Target: the PF08974 domain protein from Filifactor alocis, MGIIANYNYLSNKDLKELKTFYSEKNEAFKETEEVNSDVKISLDLDKMWDVLHFVLTGTSGSEPIKNNPLSEAILGVTFIEEVEEFLSYTEKVRIQDIVSALRHFDIETAMETFSMKECQIANLYPDIWNDKEETDEIKEELTDYFYKLKDFYQKILEVNGNVTITIC

Starting nanobody binder, numbered sequentially along the chain: QVQLQESGGGLVEAGGSLRLSCLGSGLISDFLILGWFRQAPGKEREFVASIANRKDYINYADSVKGRFTISRDNAKNTVYLQMSSLKPEDTAVYYCAGLTRRGELVWGQGTQVTVSS

Structure prediction before any mutation:
């Protein structure tokens, strides 16, 4: 129901396997050690991915901003176009930059200037921007999701992980 | 949690054929892409074939091209791997795998295929 953004930890092994879904070449190599832990780190931004991207970057999440770690936090770095649905991943080497950008972003100040009208003009998904009585609740929800997003990437950094993103 | 279950493995003579099936516990539309991997004794798991859910995208490893065919039957909620012209080097545990709409990689438990010479 609706278009929902999901973020998941991706191990190096999982990333390799994800890439091979779209490759004709057999990748045959041996890893000398397997990671035995079942690391599971996930985040569900529900329908709020578009407005959060707008709050972070000033533009709708319909257009990823290349080399912008705030945009990449929501939409990812590398896009897999072989599927119709939105699918992207971010490799571990970029995670520290994303964490740093999120740490420097002041969500409290951004919410002081948050405007339902601006969201409506930008045609953000979902179409909820007419209901002015919901403004304070939406701002509180966005603040909560921002902190969850920041916490998610911090956890990914701590385990030196990669990230998959689906918006569908 | 969506689960994948393989079936159809067994012992077959070289040159023979075998069809593997992969059944999802939920609708296969919960997957962006589904595929088959295999792991021979002493080797790393390797890609075999994949099929996208909503796009006519099918991919094969070079080693199986022309011999294996991946397909889907939405009415049966099943993805198939038709294997033909089997060789002893195709001996492996075959795994069904998929990437869900939630971005999770899901693996089946595997089915053994043994090709005798």
């Amino acid at each position: 129901m609706g278009i929902i953004a999901n973020y998941n930890y991706l191990s190096n092994k999982d990333l390799k396997e994800l890439k091979t879904f779209y490759s004709e070449k057999n990748e045959a190599f041996k890893e000398t050690e397997e990671v035995n832990s079942d690391v599971k780190i996930s985040l569900d931004l529900d329908k709020m991915w578009d407005v959060l991207h707008f709050v972070l970057t000033g533009t709708s999440g319909s257009e990823p901003i290349k080399n912008n770690p705030l945009s990449e936090a929501i939409l990812g770095v590398t896009f897999i176009e072989e599927v119709e649905e939105f699918l992207s991943y971010t490799e571990k080497v970029r995670i520290q930059d994303i964490v740093s950008a999120l740490r420097h972003f002041d969500i409290e100040t951004a919410m002081e200037t948050f405007s339902m009208k601006e969201c409506q003009i930008a045609n953000l998904y979902p179409d909820i921007w007419n209901d002015k009585e919901e403004t304070d609740e939406i701002k509180e929800e966005l603040t909560d999701y921002f902190y969850k997003l920041k916490d998610f990437y911090q956890k990914i950094l701590e385990v030196n992980g990669n990230v998959t993103i689906t918006i569908c | 949690q969506v689960q994948l279950q393989e079936s159809g493995g067994g012992l077959v003579e070289a040159g023979g054929s075998l069809r593997l099936s992969c059944l999802g516990s939920g609708l296969i539309s919960d997957f962006l892409i589904l595929g088959w991997f295999r792991q021979a004794p002493g080797k790393e798991r390797e890609f075999v074939a994949s099929i996208a859910n909503r796009k006519d995208y099918i991919n094969y490893a070079d080693s199986v091209k022309g011999r294996f065919t991946i397909s889907r039957d939405n009415a049966k909620n099943t993805v198939y791997l038709q294997m033909s012209s089997l060789k002893p080097e195709d001996t492996a545990v075959y795994y069904c795998a998929g990437l869900t709409r939630r971005g999770e990689l899901v693996w089946g438990q595997g089915t053994q295929v043994t090709v005798s010479s």

All structures and binding effects described here come from computational prediction, not from laboratory measurement.

## Candidate 1

Q: What does G103H+E104Y do in the binder's CDR3?

A: The modelled interface deteriorates sharply. Originally, G103 makes a backbone hydrogen bond to target T164, and E104 grazes target N8. The mutant cannot be placed reliably. Crowding against the target's strands is plausible, but neither mutation can be singled out.

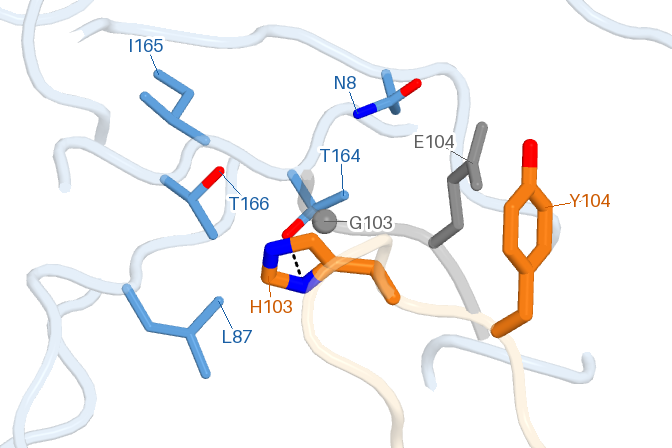
G103H+E104Y near target N8, T164 and T166, with old side chains gray, new ones orange and target residues blue. Each close-up shows one of several predicted models, with close polar atoms joined by dashes; the discussion ignores those that don't recur across predictions.

## Candidate 2

Q: How about K55E+R101K, in CDR2 and CDR3?

A: Predicted affinity is essentially unchanged, so the baseline stays. K101 preserves arginine's salt bridge to target E85, backbone hydrogen bond to T166 and contact with C168. E55 gives up lysine's hold on target E81 and V83, perhaps repelled by that acidic loop, and binder R54 loses E85.

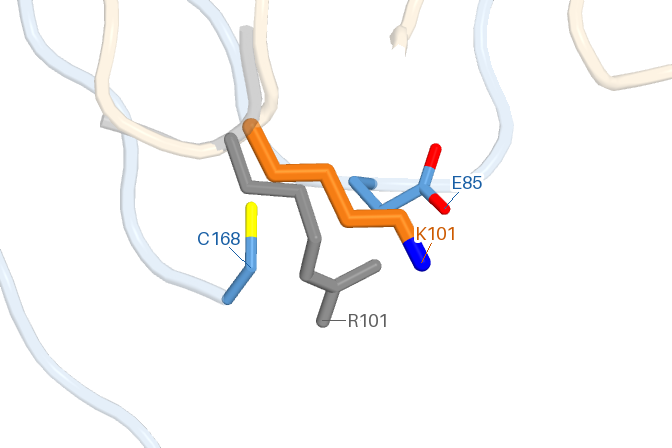
R101K with target E85 and C168.

## Candidate 3

Q: What follows from L32F+L99F+L105F, in CDR1 and CDR3?

A: The modelled interface improves, making this the baseline. Each ring keeps its leucine's partners and finds more. F32 adds target V83 and T166 to E85 and L87; F99 adds T164 to L18 and L87; F105 adds E17 and L18 to D14 and F21. Larger nonpolar side chains probably fill this surface better, though their separate shares are unknown.

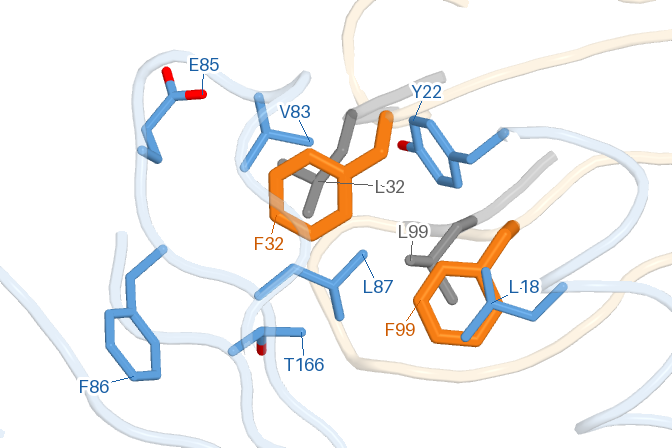
L32F+L99F among target L18, V83, E85, L87 and T166.

## Candidate 4

Q: What happens with G98S+F105R in CDR3?

A: Predicted affinity is far lower. R105 forms salt bridges with target D14 and E17 but abandons L18 and F21, while S98 loses glycine's faint contact with F21. The binder shifts, and its framework F37 and F47 also leave F21. Charge pairing apparently cannot replace the lost hydrophobic burial.

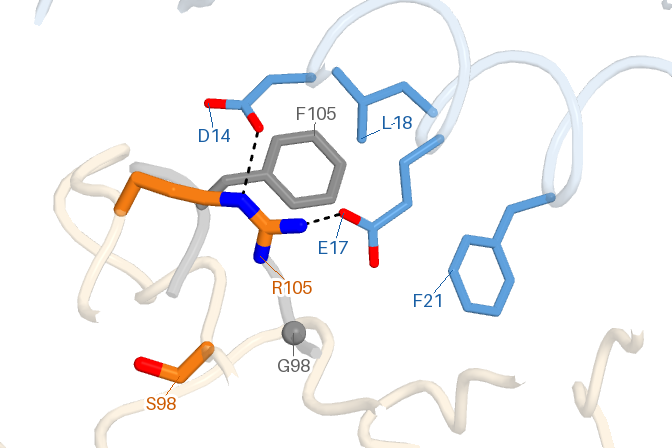
G98S+F105R beside target D14, E17, L18 and F21.

## Candidate 5

Q: How does S50M+G98T, in CDR2 and CDR3, compare?

A: The pair is predicted to diminish binding. M50 still touches target F21 but lacks the hydroxyl that bonded to its backbone, and T98 loses glycine's light contact there. Binder R54 also drops its salt bridge to target E85. Small residues may suit the space around F21 better.

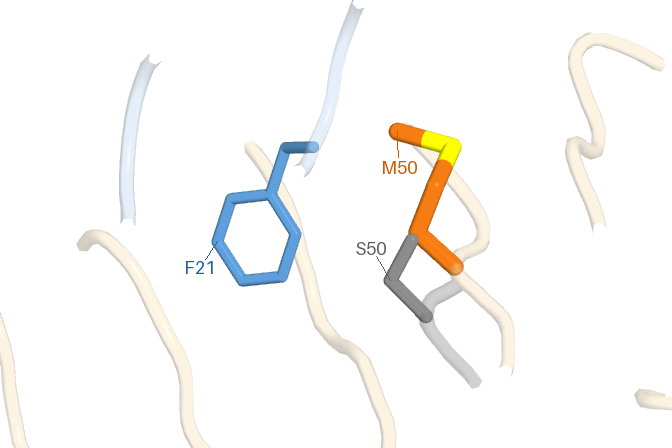
S50M next to target F21.

## Candidate 6

Q: What comes of L34R in CDR1 with R101E+F105N in CDR3?

A: Together they are expected to reduce affinity. R34, like leucine, only skims target F21. E101 forfeits the salt bridge to target E85, which now shares its charge, and the backbone bond to T166. N105 hydrogen-bonds to target D14 and E17 but releases L18 and F21. Either set of losses could be responsible.

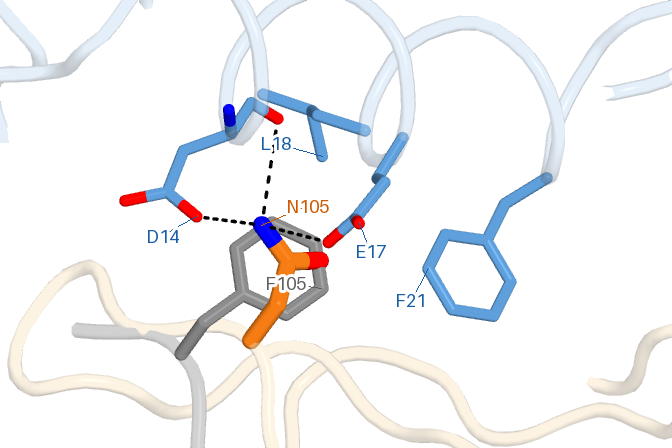
F105N with target D14, E17, L18 and F21.

## Candidate 7

Q: What does R102L do in CDR3?

A: The modelled interface deteriorates. Leucine retains arginine's backbone hydrogen bond to target N8, while elsewhere binder N59 loses a bond to target T20 and binder E44 pairs with target K16. The local contacts do not explain the result.

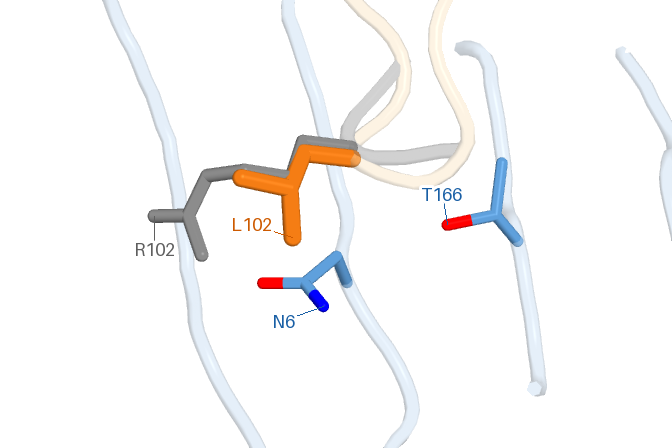
R102L near target N6 and T166.

## Candidate 8

Q: And R102H, at the same position?

A: Predicted affinity is lower than the baseline's. The backbone bond to target N8 survives again. Binder E104 gains a salt bridge to target K40, and binder K55 loses its bond to target E81. Removing a positive charge near an acidic target might matter, but the contacts offer no clear cause.

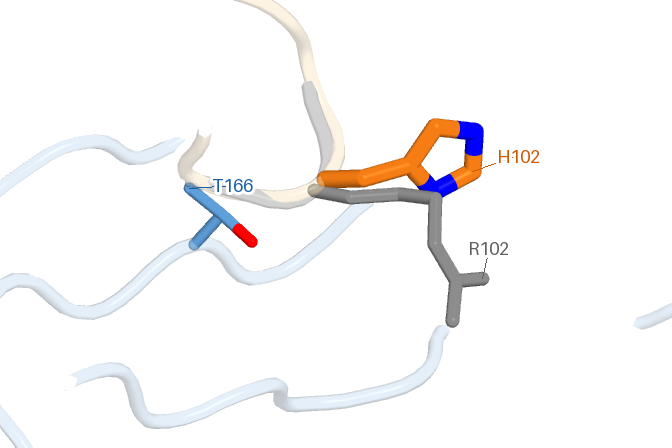
R102H near target T166.

## Candidate 9

Q: What is the effect of R101K alone?

A: It is predicted to boost binding and joins the baseline. Lysine keeps arginine's interactions with target E85, T166 and C168. Binder F32 now reaches C168 too, while binder K55 leaves the target's E81 to V83 stretch. The slimmer side chain may make room for F32, although such similar contacts hardly explain the gain.

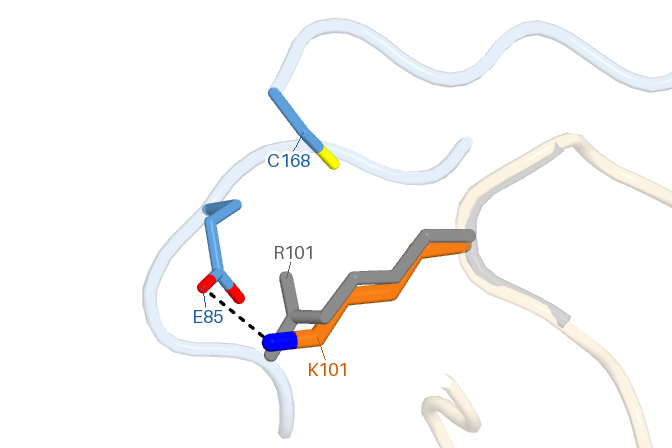
R101K between target E85 and C168.

## Candidate 10

Q: What if F105L restores the starting residue?

A: The reversal is expected to reduce affinity. Leucine touches target D14, E17 and F21 but falls short of L18, and binder F47 slips off F21. This single mutation isolates the value of F105, whose broad ring probably covers the target helix more fully.

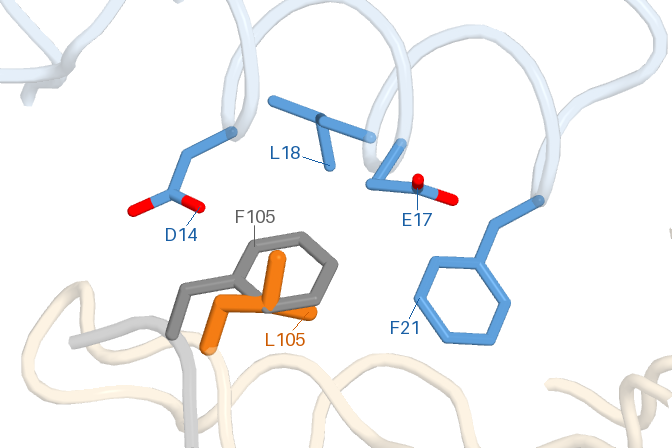
F105L against target D14, E17, L18 and F21.

## Candidate 11

Q: How does I33V+G103S, in CDR1 and CDR3, fare?

A: The modelled interface deteriorates. V33 keeps isoleucine's partners, target F21 and Y22. S103 touches target N8 and hydrogen-bonds to T164, both only brushed by glycine in this baseline. However, binder Y57 loses target Y22, and binder F37 loses target E17. Those losses may outweigh the new bond, and either mutation could cause them.

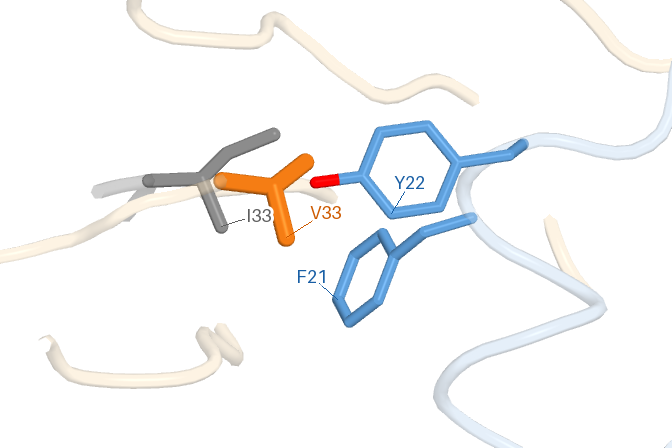
I33V beside target F21 and Y22.

## Candidate 12

Q: What about A52L+T100S, in CDR2 and CDR3?

A: Predicted affinity is higher, and both mutations carry forward. Alanine had no consistent partner, whereas L52 rests against target Y22 and E82. S100, like threonine, merely grazes target T166. Binder N53 and R54 gain hydrogen bonds to target E81, E84 and E85, though binder Y57 leaves Y22. Leucine may fill a gap and reseat CDR2, but it is not tested alone.

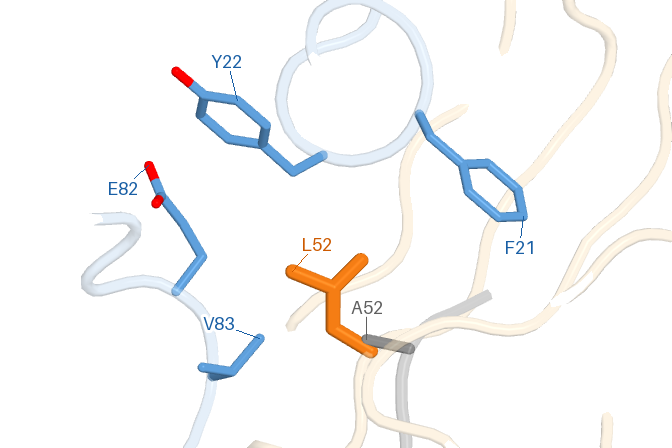
A52L among target F21, Y22, E82 and V83.

## Candidate 13

Q: What results from R102L+E104L in CDR3?

A: The pair is expected to enhance affinity and becomes the baseline. L102 keeps the backbone bond to target N8 and adds contact with N6. L104 trades glutamate's salt bridge to target K40 for a place against N8. The leucines may cover this strand well together. Since R102L alone did worse earlier, its usefulness seems to depend on E104L or the intervening mutations.

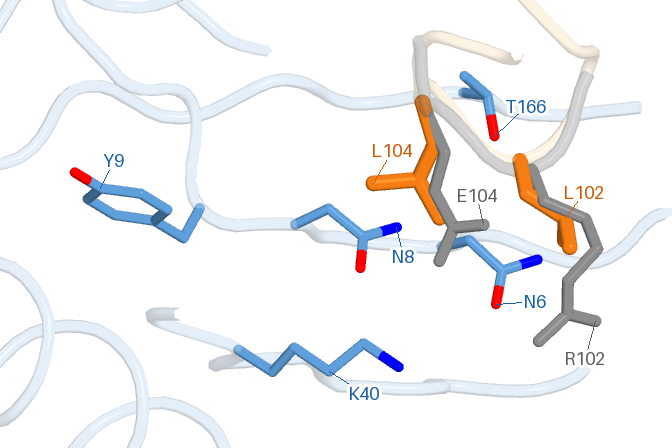
R102L+E104L near target N6, N8 and K40.

## Candidate 14

Q: Where does N59Y+F105H, in CDR2 and CDR3, lead?

A: The modelled interface deteriorates greatly. Y59 lies along target Y22, S23 and E24 but lacks asparagine's hydrogen bond to the Y22 backbone. H105 hydrogen-bonds to target D14 and still touches E17, yet loses L18 and F21. Binder F99 also leaves F21, and binder K65 loses its salt bridge to E24. A polar residue at 105 again looks unsuitable, though N59Y may contribute.

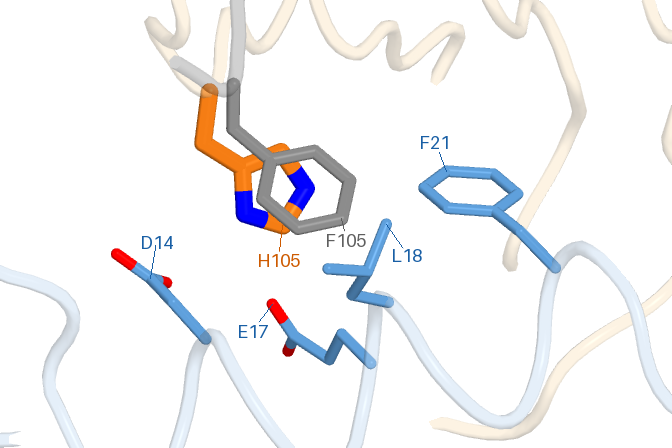
F105H with target D14, E17, L18 and F21.

## Candidate 15

Q: What does L104Y do in CDR3?

A: Predicted affinity stays about level, and the baseline keeps leucine. Tyrosine only skims target N8, where leucine sat snugly. Its being tolerated here hints that G103H was the main trouble in candidate 1, although the surrounding sequence differs.

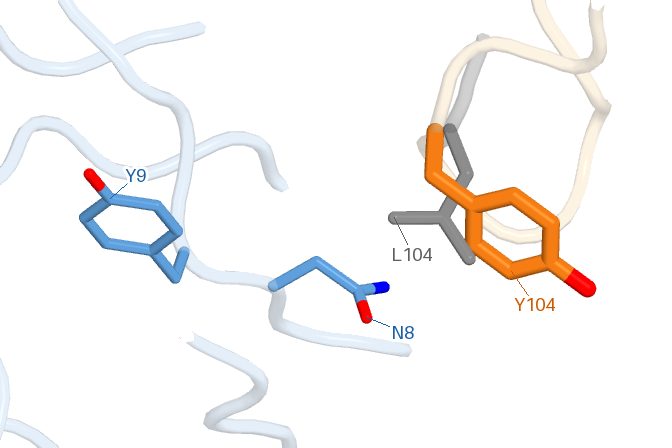
L104Y near target N8 and Y9.

## The resulting design

Candidate 13 is the best overall, with a confidently modelled interface and far higher predicted affinity than the start. It carries L32F+A52L+L99F+T100S+R101K+R102L+E104L+L105F.

Final sequence: QVQLQESGGGLVEAGGSLRLSCLGSGLISDFFILGWFRQAPGKEREFVASILNRKDYINYADSVKGRFTISRDNAKNTVYLQMSSLKPEDTAVYYCAGFSKLGLFVWGQGTQVTVSS

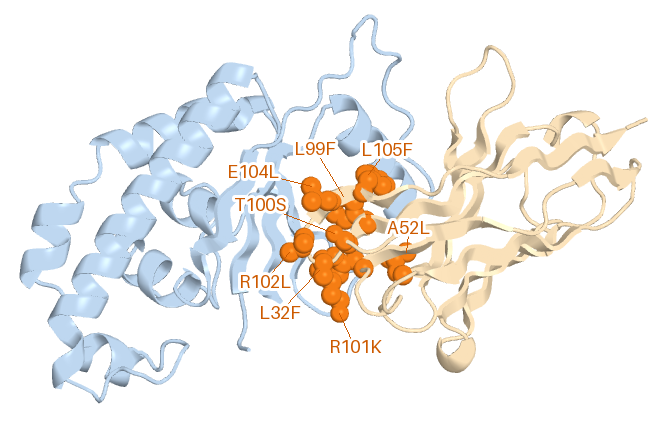
The whole final complex, with the target pale blue, the binder pale orange and side chains that differ from the start as orange spheres.

## What this target wants

The predictions favor hydrophobic cover over target L18, F21 and L87. Binder I33, F37, F47, F99 and F105 surround F21, F32 and F99 meet L87, and L52 lies against target E82 and V83. Phenylalanine at binder position 105 has the most direct support.

Around this core, they favor a positive residue at binder 101, preferably lysine, facing target E85, and hydrogen-bonding side chains at binder 50, 53 and 59. Binder R45 and K65 pair with target E17 and E24. Along the target's strands, binder 101 to 103 supply backbone hydrogen bonds, with leucine favored at 102 when 104 is also leucine.

The predictions argue against polar or charged residues at binder 105, even when they form new bonds. Enlarging binder G98 or G103, or making 101 acidic, also looks unfavorable, though these changes appear only alongside other mutations.